# Mutating a minibinder against a Taylorella equigenitalis nuclease-like protein

Target, the nuclease-like protein: MQKILWIFLFFTPFVAQAETIVCNVVGVFDGDTFKCLTKNKVEEVIRLKGIDAPEKKQPFGNKAKKQLSDLIFGKDVLVNYSEEDIYKRLVGDVLFEGRLINQDMVASGYAWVFRKYNRDKKYLEIEAEARKNHLGIWSQKNPTYPSKFRRSTRKY

Starting binder, 94 residues: DREKRRKLIAETLEKAEKMSDSELLKELRESLEQVKKYGPNSREYRIYVHVFLSLLHFRGYNSSPEYKKAVAEFYKAKGGKGNSPLYQLILKAL

Backbone model:
């Protein structure tokens, strides 16, 4: 009988802890992406987590950009993030004065819930209400998901 | 002026991150009372409320009745446009 000494090597995965920063909004690129200055005047590009806004050249793209700008341009927002994407954007939740800006974009009808990455019931309820009330994007008969629009306009 | 405001927010955030949930809720309530008292003249207290609400949100308080009530009280008390279409849409999304 072999006595096997079980040495349990516990590889705890490194869990990136969420970080909160203050950031002054100095530019809005579209309905889910903006640029801001940190306390040290470093530029960061922020991607609103869990939502997908119309592309710039997609119907409602300019209106979604304007909606986000109306909410946050020139403001000092708090950004909570735990990851960067491959483009070095901080992917996070954006808070201003008790409002989750990510959810406000969905509530106003200027972004979809990004269902691939976001299954939060609150987000889905907010999207359904915006759809029921024909807000923004939902005033269209058959709005096109941004991912489908990106594929249909890709030139390679 | 913007730099001074941004530094105050950053300093407030640094201190508030060290607070327990109960301490943060207490500081929020106290800051809200000052916003209610001074209204448009509640400059620093509006900053404190902004930071405390944001941290409480990140700590999972966003669906609690107390959090939702605090947001509504803050918007009523800080002054400004109570009938703005954007403001009304924000309040409905709570």
């Amino acid at each position: 009988m072999q006595k096997i000494l079980w040495i349990f090597l516990f590889f705890t995965p490194f869990v990136a802890q969420a970080e909160t920063i203050v950031c002054n909004v100095v530019g809005v690129f579209d309905g889910d992406t903006f640029k801001c200055l940190t306390k040290n005047k470093v530029e960061e590009v922020i991607r609103l987590k869990g939502i997908d806004a119309p592309e710039k050249k997609q119907p409602f793209g300019n209106k979604a950009k304007k909606q986000l700008s109306d909410l946050i341009f020139g403001k000092d927002v708090l950004v909570n993030y735990s990851e960067e994407d491959i483009y070095k954007r901080l992917v996070g939740d954006v808070l201003f004065e008790g409002r989750l800006i990510n959810q406000d974009m969905v509530a106003s009808g200027y972004a979809w819930v990004f269902r691939k990455y976001n299954r939060d019931k609150k987000y889905l309820e907010i999207e359904a209400e915006a759809r029921k009330n024909h807000l923004g994007i939902w005033s269209q008969k058959n709005p096109t998901y941004p991912s489908k629009f990106r594929r249909s306009t890709r030139k390679y | 002026d913007r730099e001074k405001r941004r530094k105050l927010i950053a300093e407030t955030l640094e201190k508030a991150e060290k607070m327990s949930d109960s301490e943060l809720l207490k500081e929020l309530r106290e800051s809200l009372e000052q916003v209610k008292k001074y209204g448009p003249n509640s400059r620093e207290y509006r900053i404190y409320v902004h930071v405390f609400l944001s941290l409480l949100h990140f700590r999972g308080y966003n669906s609690s009745p107390e959090y939702k009530k605090a947001v509504a009280e803050f918007y009523k008390a800080k002054g400004g446009k109570g009938n703005s279409p954007l403001y009304q849409l924000i309040l409905k999304a709570l």

The target site spans strands (Thr20, Val22, Asp76, Leu78, Asn80, Leu95), loops (Lys39 and Phe96 to Leu100) and helices (Leu71, Ala107, Lys122, Ile126). Below, target residues are called such, and all others belong to the binder.

Structures and binding effects alike are a model's plausible guesses, not measurements.

## Round 1

Q: What does Ser54Phe + Lys68Trp do to the starting design?

A: Predicted affinity decreases, so the start remains the running best. In helix 3, Ser54 meets target Leu78 and Leu95, and phenylalanine also reaches target Thr20 and Asn80. In helix 4, Trp68 removes a positive charge near target Lys122 but only grazes target Gly98. Tyr75 loses its hydrogen bond to the target backbone. This round alone cannot apportion the blame.

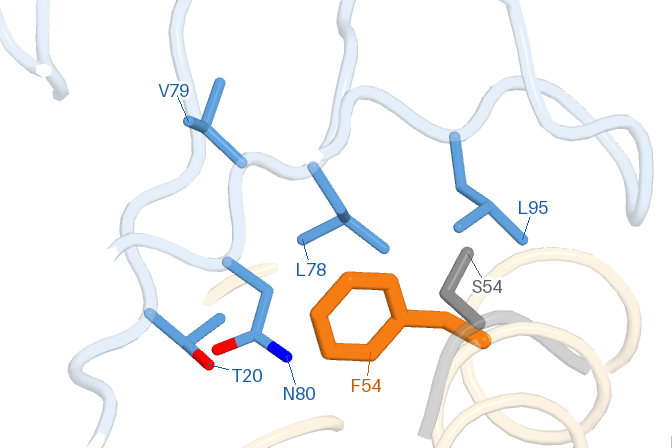
Ser54Phe, with the old side chain gray, the new one orange, and target residues including Thr20, Leu78, Asn80 and Leu95 blue. Here and below, any dashes link polar atoms that lie close in one sampled model; the text goes by what most predictions agree on, which may be fewer bonds.

## Round 2

Q: How does Leu89Phe fare in helix 5?

A: It scores about level with the running best and is dropped. Leucine only brushes target Ala107 and Leu135, while phenylalanine rests against target Asp104 and Ala107, without evident benefit.

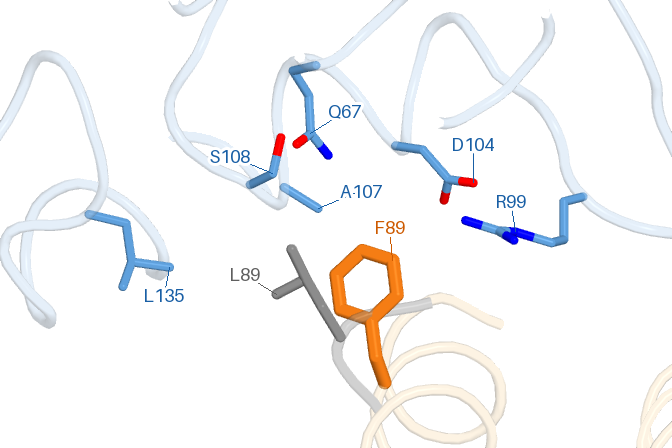
Leu89Phe near target Asp104, Ala107 and Leu135.

## Round 3

Q: What follows from Val71His + Leu89Ser?

A: The pair is disfavored by the calculation and discarded. In helix 4, His71 keeps valine's contact with target Gly98, adds target Arg99 and hydrogen-bonds to the target Glu97 backbone. Ser89 has no lasting contact, and Ser54 leaves target Leu78. Stripping water from a polar group may cost more than its new bond repays, though neither mutation is isolated.

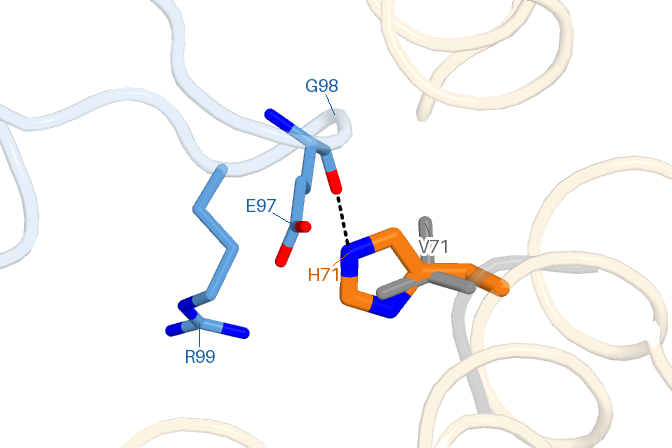
Val71His beside target Glu97, Gly98 and Arg99.

## Round 4

Q: What is the effect of Glu17Gln in helix 1?

A: Predicted binding is essentially unchanged, and Glu17 stays. Both side chains merely skim target Thr20, suggesting that charge matters little at this edge.

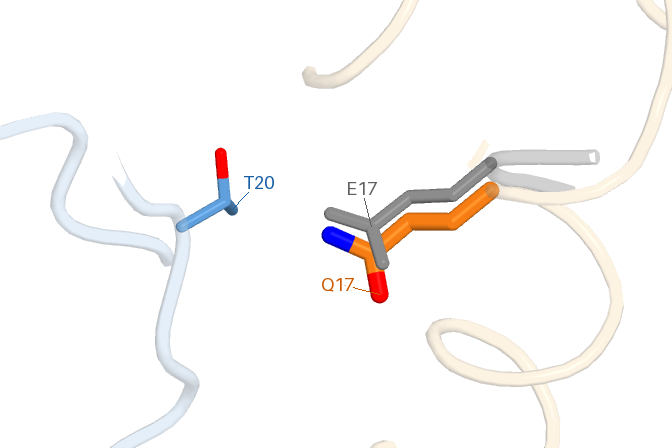
Glu17Gln next to target Thr20.

## Round 5

Q: How does helix 4 respond to Phe74Gln?

A: Predicted binding is weaker, so Phe74 stays. Either residue touches target Glu97, but with glutamine, neighboring Tyr75 loses its contacts with target Glu97 and Arg99, including its hydrogen bond. The phenylalanine ring may help hold that tyrosine against the loop.

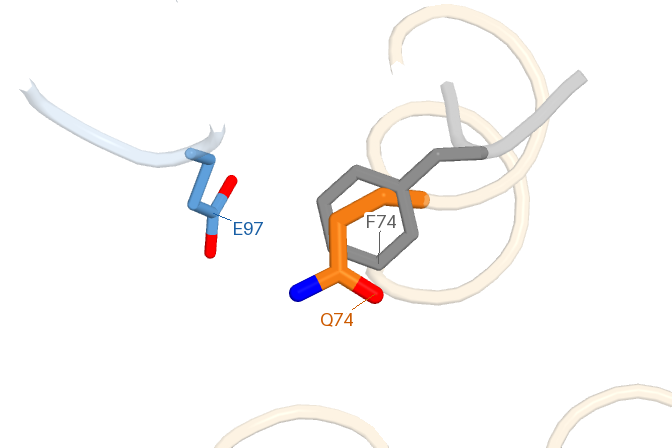
Phe74Gln alongside target Glu97.

## Round 6

Q: What about Leu91Phe + Ala93Ile in helix 5?

A: The pair is computed to be roughly neutral and is not kept. Both original residues are only marginally in contact. Phe91 now leans on target Arg99, and Ile93 on target Ala107, Ile126 and Glu129, so extra contact alone need not improve a design.

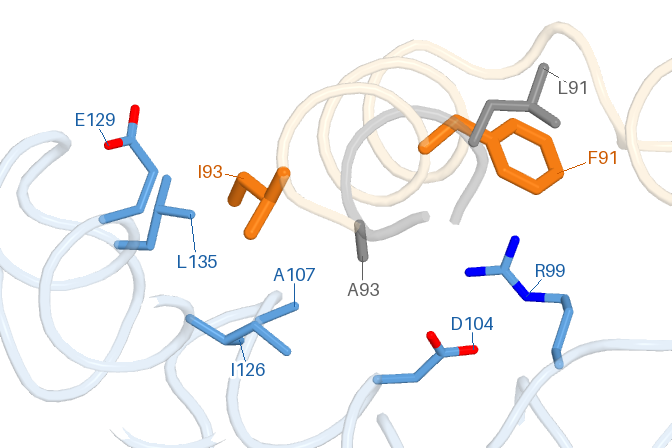
Leu91Phe + Ala93Ile with target Arg99, Ala107, Ile126 and Glu129.

## Round 7

Q: What does Ser54Phe do alone?

A: It scores far below the running best and is rejected. The ring again adds target Thr20 and Asn80 to serine's contacts, while helix 1 loses contacts with target Ile21 and Lys39 and a salt bridge to target Lys41. Bulk here may prevent the neighboring helix from seating. This mutation could therefore explain the decline in round 1 without Lys68Trp.

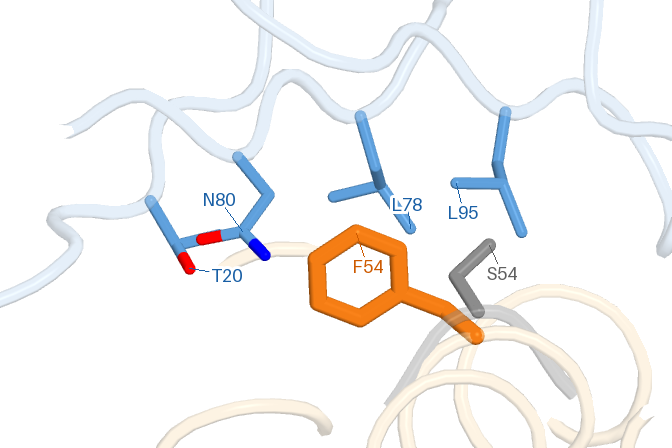
Ser54Phe among target Thr20, Leu78, Asn80 and Leu95.

## Round 8

Q: How does Glu3Ala + Leu86Ile compare?

A: Predicted affinity holds about steady, and the start is retained. Ala3 gives up helix 1's salt bridge to target Lys41, while position 86 in helix 5 trades target Leu71 for target Ser108. The bridge seems dispensable, unless the two changes offset each other.

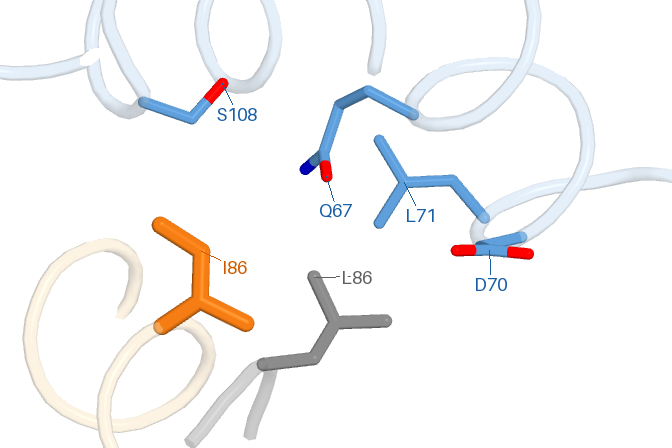
Leu86Ile near target Leu71 and Ser108.

## Round 9

Q: What happens with Phe58Ile in helix 3?

A: Predicted affinity increases, making this the running best. Phenylalanine spans target Thr20, Leu78, Asn80 and Leu95, whereas isoleucine keeps only the last two. Meanwhile Leu13 reaches target Leu78, Tyr67 settles against target Gly98, and Tyr75 hydrogen-bonds to target Arg99. A smaller hydrophobic side chain may let the surrounding helices fit better. Later rounds build on Ile58.

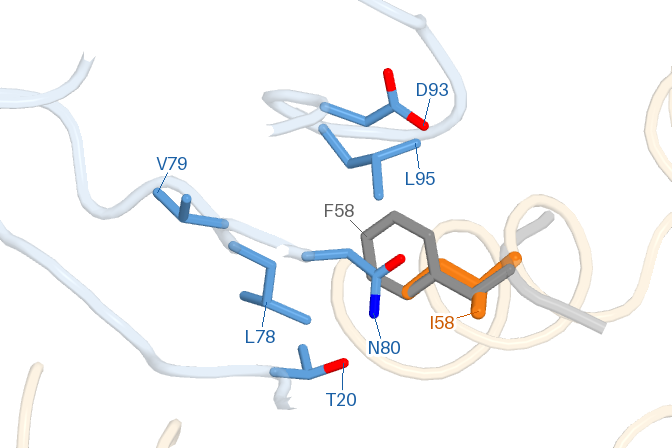
Phe58Ile with target Thr20, Leu78, Asn80 and Leu95.

## Round 10

Q: Where does Leu53His + Leu89Trp lead?

A: It is computed to be strongly unfavorable and is discarded. In helix 3, His53 retains leucine's contacts with target Glu97 and Gly98 and adds a hydrogen bond to the former's backbone. Position 89 abandons target Ala107, Ser108 and Leu135 for target Lys122. The binder shifts, gaining other hydrogen bonds but losing the one from Tyr67 to target Gly98. Either mutation could drive this movement.

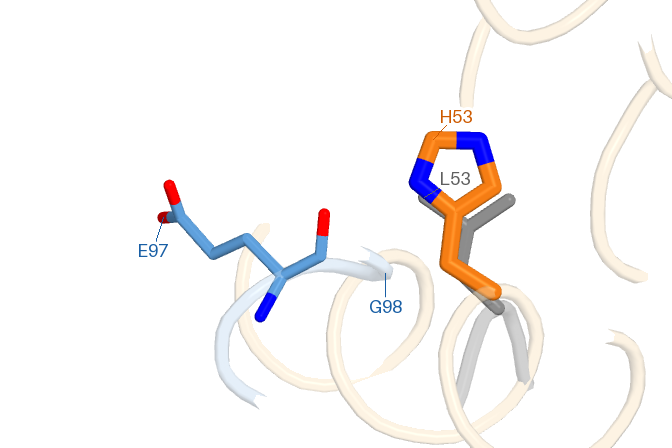
Leu53His beside target Glu97 and Gly98.

## Round 11

Q: What does Ala93Thr do?

A: The calculation shows no real preference, so Ala93 stays. Threonine preserves the backbone hydrogen bond with target Lys122 and adds a contact with target Ile126 that apparently contributes little.

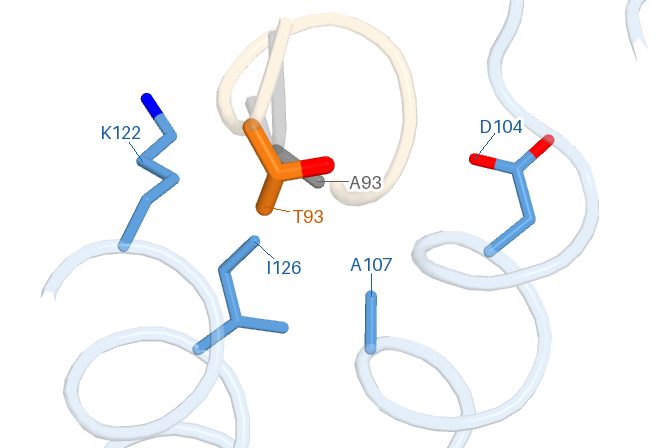
Ala93Thr near target Lys122 and Ile126.

## Round 12

Q: How does Ala10Glu + Ile58Ala fare?

A: It scores below the running best and is dropped. In helix 1, Glu10 keeps alanine's contact with target Lys39 and adds target Val22. Ala58 still touches target Asn80 but loses target Leu95. That lost hydrophobic contact is a plausible cause, although the glutamate may also contribute.

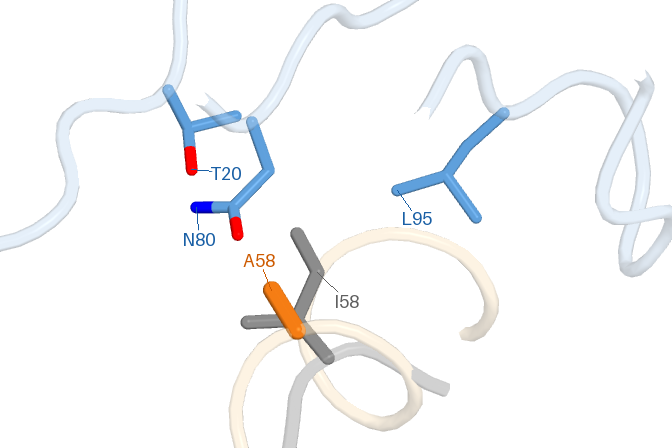
Ile58Ala with target Thr20, Asn80 and Leu95.

## Round 13

Q: What about Ile58Met?

A: Predicted binding is similar, and Ile58 stays. Methionine keeps target Asn80 and Leu95 and extends to target Thr20. Together, the variants suggest that this position suits a medium-sized aliphatic side chain, long enough to reach target Leu95 without an aromatic ring's rigid bulk.

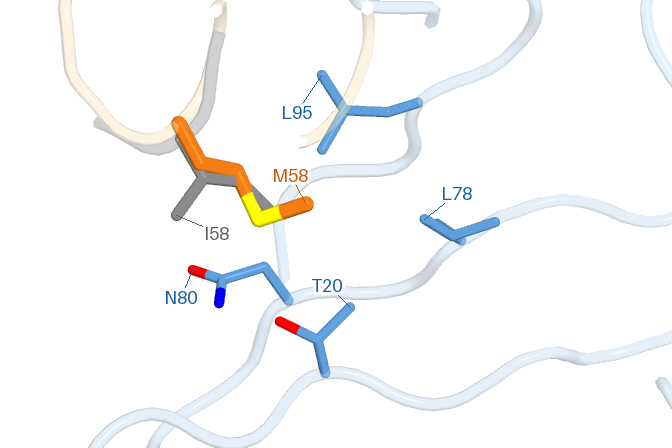
Ile58Met among target Thr20, Leu78, Asn80 and Leu95.

## Round 14

Q: What comes of Arg6Leu + His50Ala?

A: The pair is favored by the calculation and becomes the running best. In helix 1, Arg6 lies against target Lys39, while leucine also reaches target Cys23, Asn24 and Asp76. In helix 3, Ala50 still touches target Glu97 but gives up target Phe96 and histidine's hydrogen bonds to the target Asp76 and Glu97 backbone.

Arg2 and Arg5 gain contacts, and Ser54 hydrogen-bonds to the target Gly98 backbone, although Tyr75 loses its bond to target Glu97. Leucine may suit the neighborhood of a lysine better than positively charged arginine, and alanine may relieve crowding. Neither is tested alone, and both carry forward.

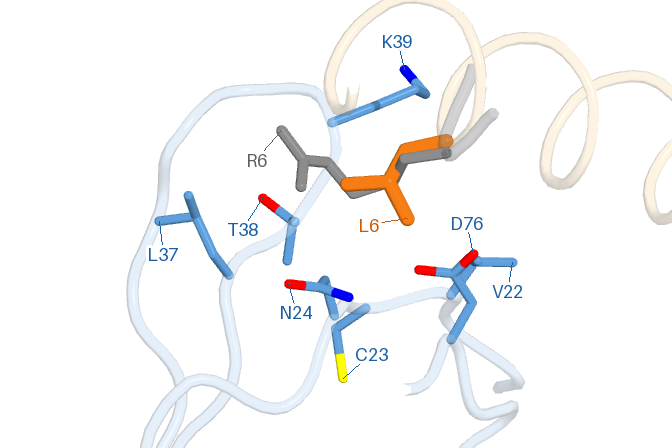
Arg6Leu with target Cys23, Asn24, Lys39 and Asp76.

## Round 15

Q: How does Glu73Ala + Ala93Thr compare?

A: It scores about the same and is not adopted. Position 73 in helix 4 has no lasting target contact in either form. Thr93 replaces alanine's glancing contacts with a steadier one to target Gln103, again without evident reward.

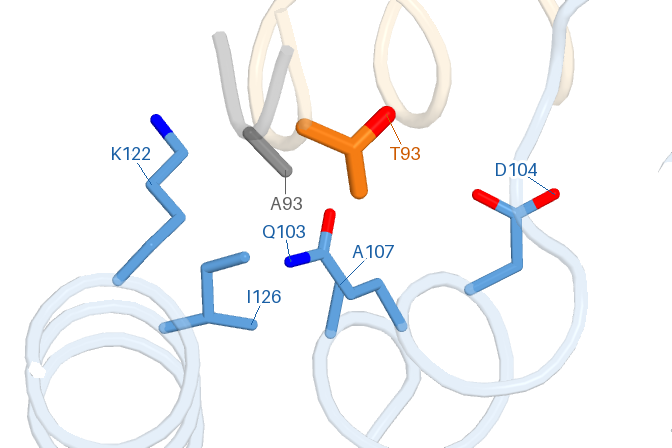
Ala93Thr near target Gln103, Ala107, Lys122 and Ile126.

## Round 16

Q: What is the effect of Lys92Arg in helix 5?

A: Predicted affinity hardly moves, so Lys92 stays. Lysine grazes target Lys122, and arginine, with the same charge, only brushes target Ala107, Ser108, Ile126 and Leu135.

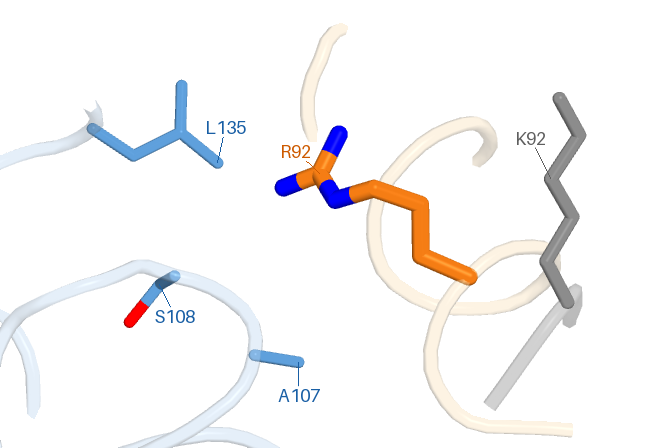
Lys92Arg beside target Ala107, Ser108 and Leu135.

## Round 17

Q: What happens with Ile90Met in helix 5?

A: The change is computed to be about neutral, and Ile90 stays. Methionine exchanges target Arg99 for target Leu71 and Asp104, while Lys92 gains a salt bridge to target Glu129. These gains and losses may balance.

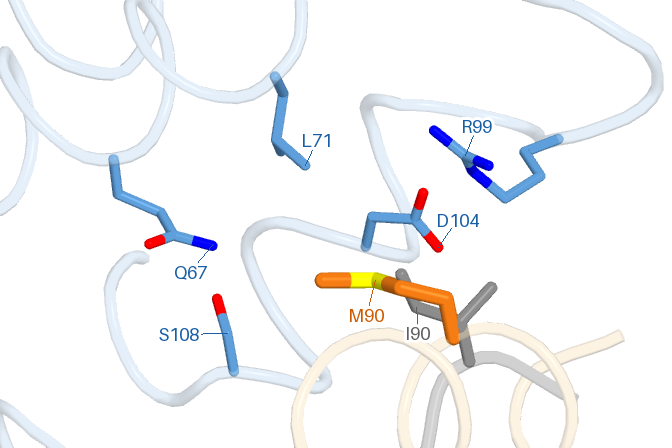
Ile90Met with target Leu71, Arg99 and Asp104.

## The resulting design

The overall best carries Arg6Leu + His50Ala + Phe58Ile. It scores far above the start, and its interface is predicted with confidence.

Final sequence: DREKRLKLIAETLEKAEKMSDSELLKELRESLEQVKKYGPNSREYRIYVAVFLSLLHIRGYNSSPEYKKAVAEFYKAKGGKGNSPLYQLILKAL

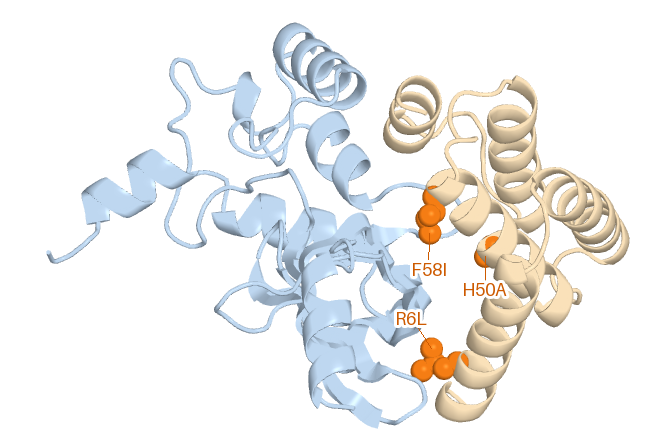
The final complex, with the target pale blue, the binder pale orange, and side chains that differ from the start as orange spheres.

## What this target wants

On the target's strands, the predictions favor aliphatic side chains: Leu6, Ile9 and Leu13 from helix 1, and isoleucine or methionine at position 58. At the edge, Arg2 hydrogen-bonds to target Asn24, and Arg5 forms a salt bridge with target Asp76.

Near the target loop at Glu97 and Gly98, they favor small residues: Ser54, and Ala50 when paired with Leu6. Ser54, His57 and Tyr67 hydrogen-bond to that loop's backbone. Leu53 and Phe74 rest against target Glu97, whose charge pairs with Lys78.

In helix 5, Leu89 and Ile90 supply nonpolar contact, but no mutation tried in that helix improves predicted binding. The predictions argue against phenylalanine at 54 or 58 and glutamine at 74. Alanine at 58 and histidine at 53 or 71 also warrant caution, though each was tried only in a pair.